# A minibinder against a CdiA tRNA nuclease domain

The starting design is a 65-residue minibinder that lays its second strand along the edge of a target strand, with a helix and a loop on either side. The target is a tRNA nuclease CdiA C-terminal domain-containing protein from Bacillota. All structures and binding outcomes here come from computational prediction, not from measurement.

Target sequence: MVILKEKGYVDITTKSLKNKKYGVASVIDAKYFYDGKYKYYVDGKGVVLDYSSKEKEVAKWLANLFGETVYMLPRINYPEGIKTADYFFKNECWDLKTIKGKSRQVLYHAIYKNKTQSNNFIFDIVSNDLNIEKLNSQVQNLYNRKDTKFLQKIILRKENNIFIYKRK

Starting design: MRLTPDERRFAARARRAARRSGEPDRDPEFAGARRRVVVASDGPDDDAPYWLIIFVSPDDLDDDD

In silico complex, binder last:
């Protein structure tokens, strides 16, 4: 059993140096993933560098908007049950959630099981039915709920517009 | 990039709230963006548990009342 720190944070310093040639948005193509306690080999089976088109697009968008590097993190398939965030950005882990539905709790359902992966989320709003007032109402609820106390920061992208929430 | 009419009204409301509370218009963590930043607490009450930062241009705030 691999024992991981509660954060799940990754030292990607070596990978960052290797990936600088991809501009300000980086795909991690390193041999190793270090979670702060254990070193995993990126072998294409148990630890995989596999990213969707959406994940790559959002990483590039963030990097361009802020002029900073966004690192896309590997996925750990083995050992089972180890979660990694989607990105390391601004010295924190971030999870991307693409929001296609319109329910009153769609943001909550996207994140309530994710407390061990990241405290920070990027909501990419694809639904045409969720205006900013509806989104704001759901975000206010997330900050007030006990079971989402882990939530720190939200970057809300809607039609390339950005709304950022930070817990006080 | 342009805010929708709803988003402009939301941003204007947030900016008025920020001015009432004396909150800064700038957030050091996100200030590196190429756009203006409006930092506001969303709500009339002091107990809002978050800061709100909205990226706007001058045109988004001044022309839509």
């Amino acid at each position: 059993m691999v024992i991981l720190k509660e954060k799940g944070y990754v030292d990607i310093t070596t990978k960052s140096l290797k990936n600088k040639k991809y501009g300000v948005a980086s795909v991690i193509d390193a041999k190793y993933f270090y979670d702060g306690k254990y070193k995993y080999y990126v072998d294409g089976k148990g630890v995989v560098l596999d990213y969707s088109s959406k994940e790559k697009e959002v990483a590039k968008w963030l990097a361009n908007l802020f002029g900073e590097t966004v690192y896309m993190l590997p996925r750990i398939n083995y050992p089972e049950g180890i979660k990694t965030a989607d990105y390391f950005f601004k010295n924190e882990c971030w999870d991307l959630k693409t929001i296609k539905g319109k329910s009153r709790q769609v943001l909550y359902h996207a994140i309530y099981k994710n407390k061990t992966q990241s405290n920070n989320f990027i909501f990419d709003i694809v639904s045409n039915d969720l205006n900013i007032e509806k989104l704001n109402s759901q975000v206010q609820n997330l900050y007030n709920r006990k079971d989402t106390k882990f939530l720190q920061k939200i970057i809300l992208r809607k039609e390339n517009n950005i709304f950022i929430y930070k817990r006080k | 990039m342009r805010l929708t009419p709803d988003e402009r009204r939301f941003a204007a409301r947030a900016r008025r709230a920020a001015r009432r509370s004396g909150e800064p218009d700038r957030d050091p963590e996100f200030a590196g963006a190429r756009r203006r930043v409006v930092v506001a607490s969303d709500g009339p009450d002091d107990d809002a548990p978050y800061w709100l930062i909205i990226f706007v241009s001058p045109d988004d705030l001044d022309d839509d009342d």

Binder Trp51, Ile53 and Phe55 form backbone hydrogen bonds with target Lys166, Ile164 and Ile162. In the binder's helix, Glu7 and Phe10 rest against target Ile132 and Phe163. In its loop, Phe30 lies against target Phe66, while Asp27 and Glu29 form salt bridges with target lysines. Each mutant is made from the best design so far and compared with it.

## The N-terminal loop and the paired strand

L3I+I53L is expected to hurt binding. Binder Leu3 rests against target Asn161, which isoleucine only grazes. Leu53 keeps the backbone pairing and the contacts with target Ile164 and Lys166, but binder Phe55 loses target Leu65. Both substitutions merely move a branch point, and either could be responsible.

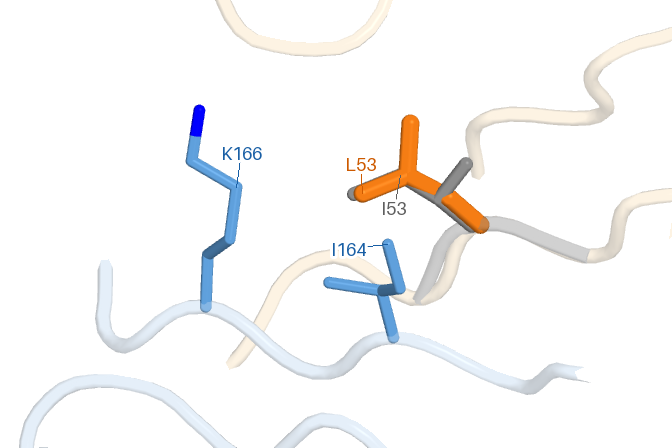
I53L beside target Ile164 and Lys166, with the old side chain in gray, the new one in orange and target residues in blue. Throughout, dashed lines are the polar contacts of just the one model drawn; the text goes by what most predictions agree on, which may be fewer bonds.

L3E+R34A brings a large predicted loss. The mutant cannot be placed reliably on the target, so its contacts are unknown. A charge may be unwelcome where binder Leu3 meets target Asn161, but the removal of binder Arg34, which only brushes target Leu65, could also matter.

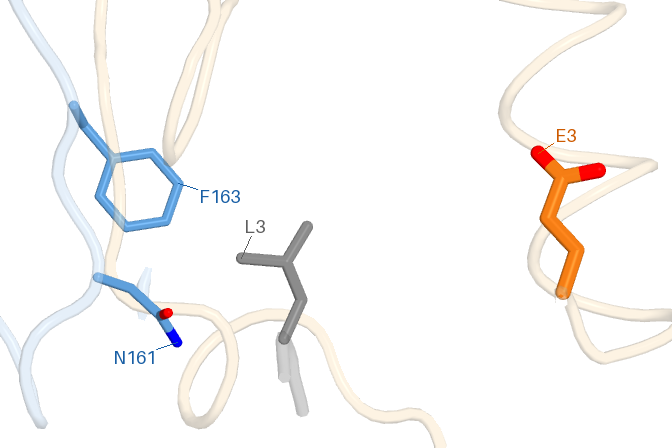
L3E near target Asn161 and Phe163, with the mutant laid onto the earlier design's pose.

W51R is predicted to boost binding. Arginine keeps the backbone pairing with target Lys166 and gives up the tryptophan's contact with target Lys168. No new contact explains the gain, though a slender, flexible side chain may fit beside these lysines more easily than a bulky ring. This mutant becomes the best design so far.

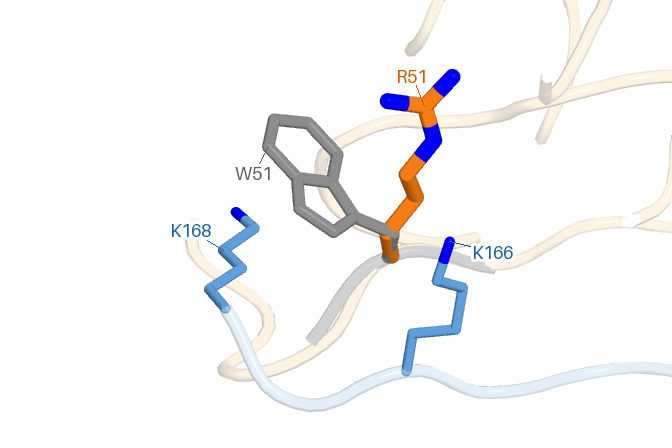
W51R beside target Lys166 and Lys168.

## The helix and the flanking loops

For R2L+D6Q, the prediction is a large loss. Binder position 2 keeps its backbone hydrogen bond to target Asn161, and Gln6 sits more firmly against target Asn131 than the aspartate does. However, binder Glu7 loses its salt bridge with target Lys158. Removing two charged side chains may unsettle this end of the binder, but the contacts hardly account for so big a drop.

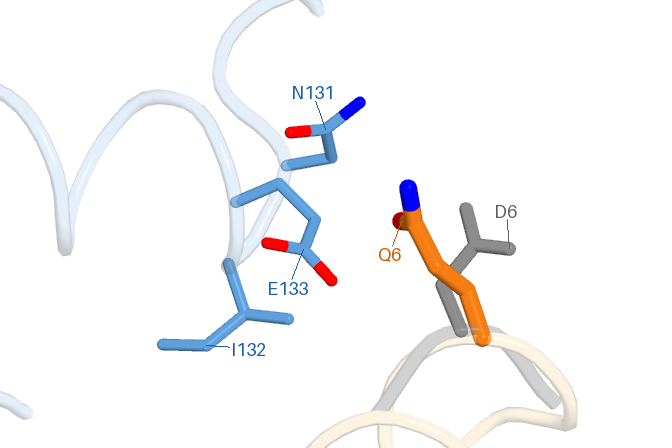
D6Q near target Asn131, Ile132 and Glu133.

L3Y+P49K is expected to diminish binding. Binder Tyr3 reaches target Phe163 as well as Asn161, and Lys49 adds target Asn144 to the proline's contacts. Elsewhere, the salt bridge from binder Glu7 to target Lys158 disappears, as does the pairing of binder Phe55 with target Ile162. The added contacts may not make up for a frayed strand.

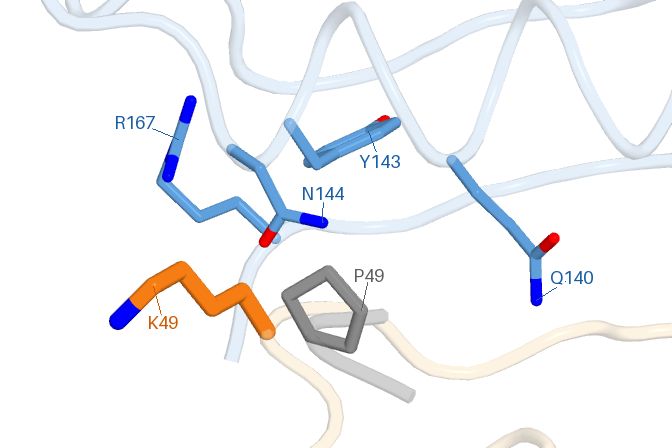
P49K among target Gln140, Tyr143, Asn144 and Arg167.

A48L leaves predicted binding about the same. Binder Ala48 makes a backbone hydrogen bond to target Lys168, whereas leucine only skims that residue and Gln140. Neither the bond nor the extra bulk seems to matter much, and alanine stays.

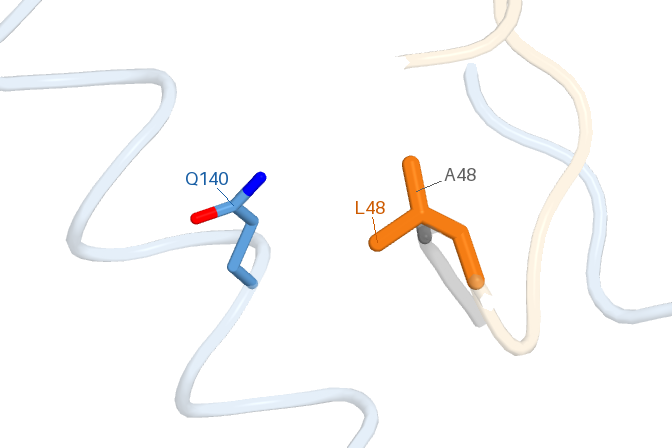
A48L near target Gln140.

F10I+R34I is predicted to diminish binding sharply. Binder Phe10 spans target Ile132, Asn136 and Phe163, but isoleucine reaches only Ile132, and binder Arg13 loses its salt bridge with target Glu133. Meanwhile, binder Ile34 gains contact with target Tyr22 and Leu65, including backbone pairing with the latter. Losing the broad aromatic ring is the likelier cause, although it is not tested alone.

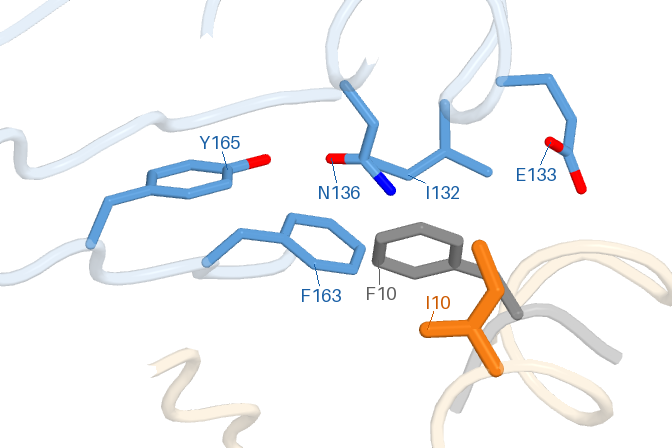
F10I facing target Ile132, Glu133, Asn136, Phe163 and Tyr165.

## The ends of the strand and the nearby loops

With R51M, no real change in binding is expected. Methionine keeps the pairing with target Lys166 and touches target Lys168, as tryptophan does. This suggests that arginine's advantage over tryptophan comes neither from its charge nor from avoiding Lys168, and may lie in its long, flexible shape. Arginine is retained.

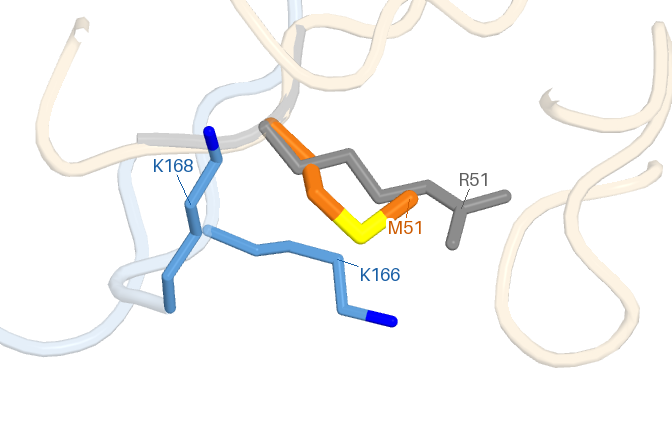
R51M beside target Lys166 and Lys168.

F55L+S57P gives a predicted gain. Binder Leu55 keeps the backbone pairing and stays against target Phe66, Ile162 and Ile164. It lets go of target Leu65, which binder Ala33 and the backbone of Arg34 now engage. Binder Pro57 lightly touches target Asn161, where serine has no lasting contact, and binder Arg36 gains a hydrogen bond to the backbone of target Asn160.

The smaller leucine may let the loop settle closer, or proline may stiffen the strand's exit. Both are carried forward, even though binder Glu7 loses its salt bridge with target Lys158, which therefore seems dispensable.

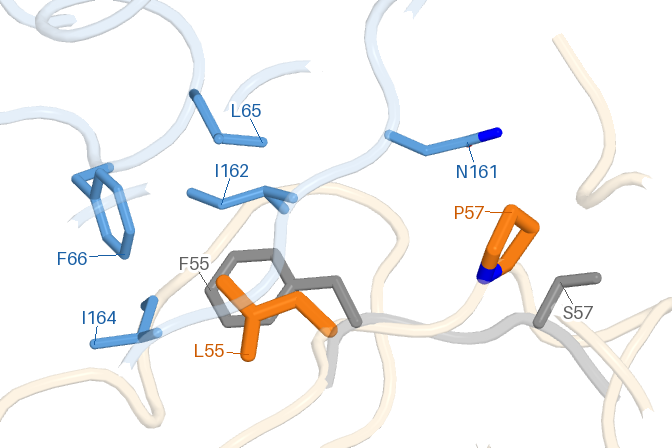
F55L+S57P with target Leu65, Phe66, Asn161, Ile162 and Ile164.

L3F+R34M is expected to help. Binder Phe3 extends from target Asn161 to Phe163, adding an aromatic contact. Met34 gives up the arginine's contacts with target Tyr22, Asn64 and Leu65 and makes no lasting ones of its own, while binder Leu55 picks up Leu65. The new ring is a plausible contributor, but the similar reach of tyrosine accompanies a loss in L3Y+P49K, so credit remains uncertain. This is now the best design so far.

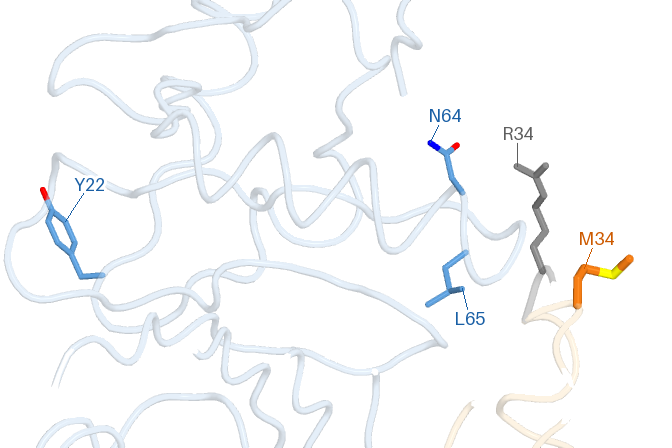
R34M near target Tyr22, Asn64 and Leu65.

R51E+P57S is expected to hurt badly. No dependable bound arrangement emerges. Glutamate might seem a natural partner for target Lys166, but binder Asp27 and Glu29 already serve that lysine, and another acid could crowd them. The loss of the rigid binder Pro57 may contribute too.

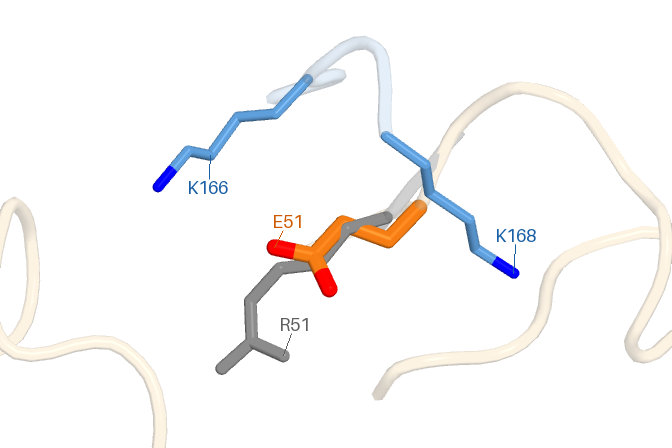
R51E beside target Lys166 and Lys168.

## The loop over the lysines and the hydrophobic patch

E29M comes with a predicted loss. Methionine preserves the backbone hydrogen bond to target Lys90 and still lies against Lys90 and Lys153, but it cannot form the glutamate's salt bridges with target Lys153 and Lys166. Those bridges apparently outweigh any repulsion from nearby target Glu92.

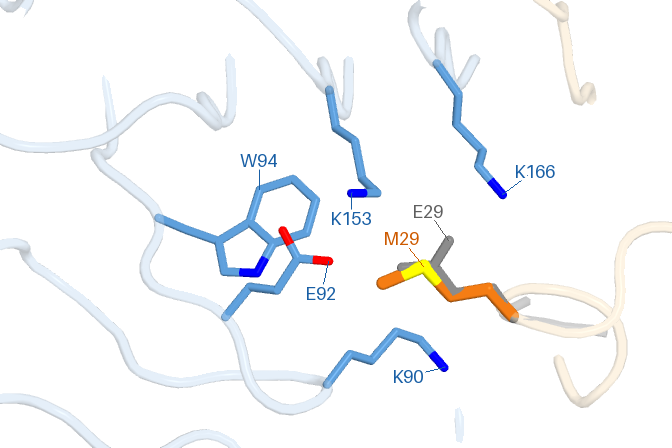
E29M among target Lys90, Glu92, Trp94, Lys153 and Lys166.

M34R+P57D is predicted to diminish binding. Binder Arg34 recovers its hydrogen bond to target Asn64 and its backbone pairing with Leu65, while binder Leu55 loses Leu65. Binder Asp57 lacks even the proline's light touch on target Asn161. Restoring polar bonds is evidently not enough here, though the cost cannot be assigned to either substitution.

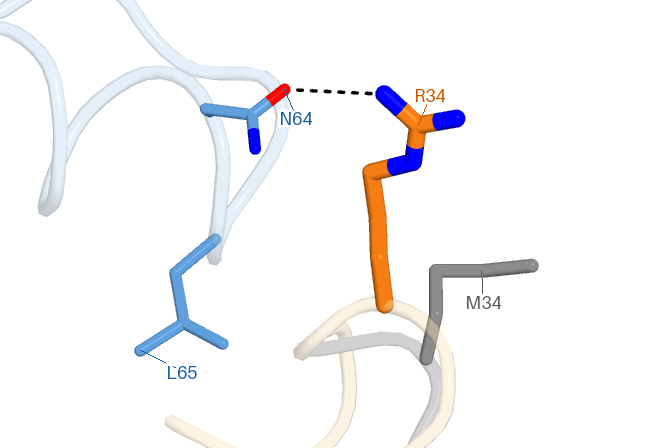
M34R near target Asn64 and Leu65.

## Along the paired strand

A large predicted loss follows R51Q+I54W. Binder Gln51 still pairs with target Lys166, and Trp54 lies against target Phe163 as isoleucine does. Around them, binder Arg2 loses its hydrogen bond to target Asn161, Glu7 leaves target Phe163, and Tyr50 loses its hydrogen bond to target Asn136. Since position 51 tolerates an uncharged methionine, the likelier cause is the bulky tryptophan pushing the helix aside.

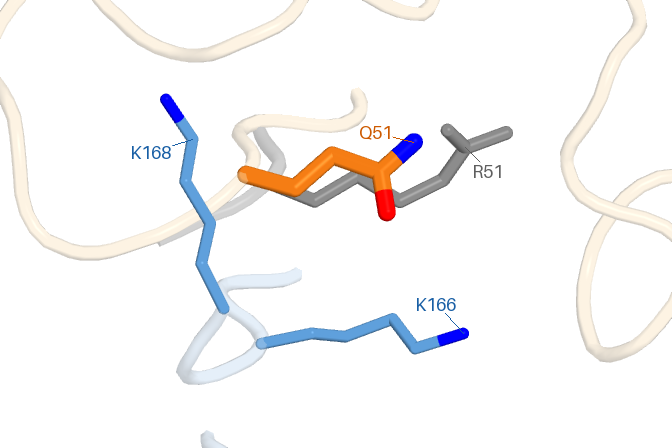
R51Q beside target Lys166 and Lys168, with the old binder laid onto the new pose.

D42M+R51W is expected to hurt. Binder Asp42 forms a salt bridge with target Lys168, whereas methionine only grazes target Gln140. Binder Trp51 and Ser41 now contact Lys168, and binder Tyr50 loses its bond to target Asn136. The result agrees with the earlier preference for arginine over tryptophan, and the missing bridge may add to the cost.

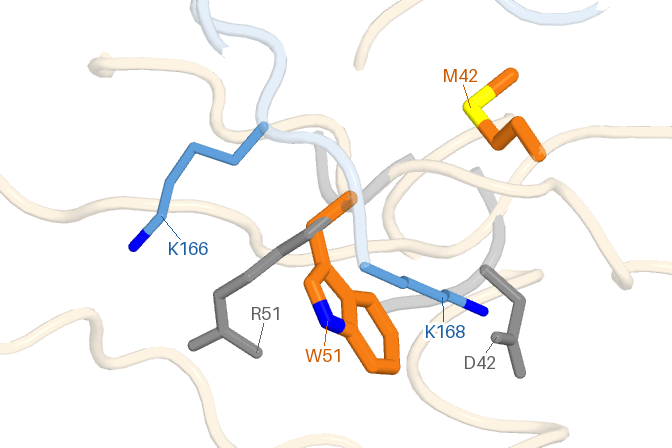
D42M+R51W, shown with target Lys166 and Lys168.

L55A produces a predicted loss. Binder Leu55 covers target Leu65, Phe66, Ile162 and Ile164, while alanine scarcely reaches Ile162 and loses the backbone pairing with it. The patch appears to need a sizeable hydrophobic side chain, and the return of the salt bridge between binder Glu7 and target Lys158 does not compensate.

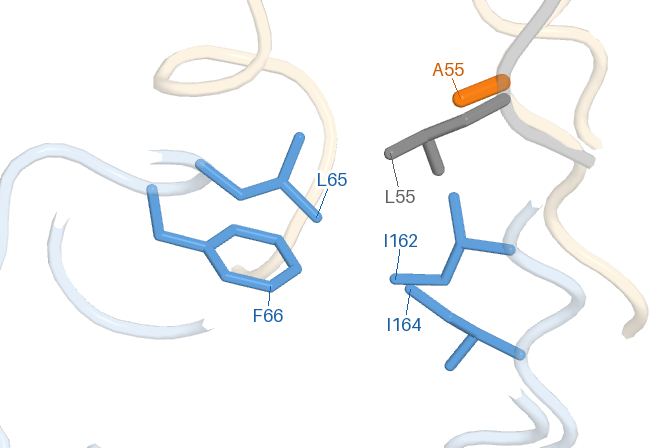
L55A facing target Leu65, Phe66, Ile162 and Ile164.

D42G+R51W is predicted to diminish binding. Glycine also removes the salt bridge with target Lys168, which binder Trp51 and Ser41 again contact. Binder Tyr50 moves its hydrogen bond from target Asn136 to Gln140. Similar results with glycine and methionine point to what the two mutants share, the returning tryptophan and the missing aspartate.

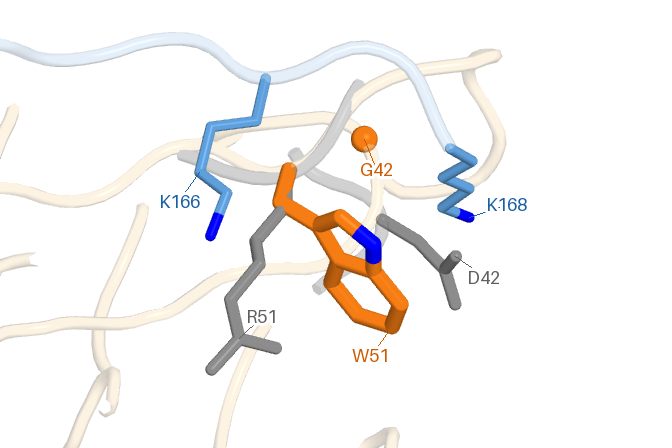
D42G+R51W, shown with target Lys166 and Lys168.

I54L+L55M is expected to hurt greatly. Binder Leu54 still meets target Phe163, but Met55 touches only target Ile162 and loses the backbone pairing, while binder Met34 moves onto target Phe66. Methionine may fill the patch poorly, and leucine generally favors strands less than isoleucine does, so both could contribute.

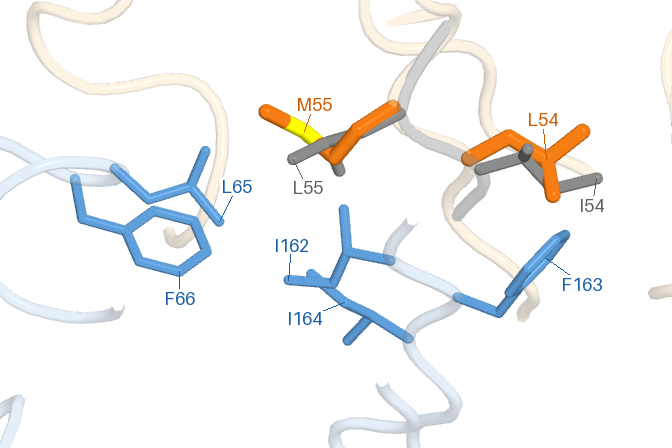
I54L+L55M with target Leu65, Phe66, Ile162, Phe163 and Ile164.

## What the target wants from a binder

The best design overall carries L3F+R34M+W51R+F55L+S57P. It shows a large predicted gain over the start, and its interface is modelled with confidence.

Final design: MRFTPDERRFAARARRAARRSGEPDRDPEFAGAMRRVVVASDGPDDDAPYRLIILVPPDDLDDDD

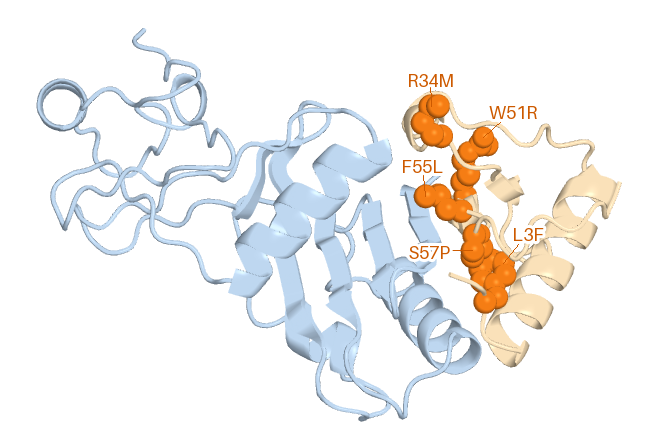
The whole final complex, with the target in pale blue, the binder in pale orange and side chains that differ from the start as orange spheres.

The predictions favor a binder strand that pairs through positions 51, 53 and 55 with target Lys166, Ile164 and Ile162. Binder position 55 suits leucine, which joins Phe30 on the hydrophobic patch around target Phe66. Position 51 suits a long, flexible arginine or methionine, and position 29 an acid that reaches target Lys153 and Lys166.

With less certainty, because these positions change only in combination, the predictions favor binder Phe3, Phe10 and Ile54 around target Phe163, along with Met34, Asp42, Ile53 and Pro57.

They argue against tryptophan at binder position 51, shrinking position 55 to alanine and replacing Glu29 with a neutral residue. Acids at 3 or 51, a smaller side chain at 10 and extra bulk at 54 all appear in mutants with large predicted losses. Extra contacts alone are a poor guide, especially when the strand pairing gives way.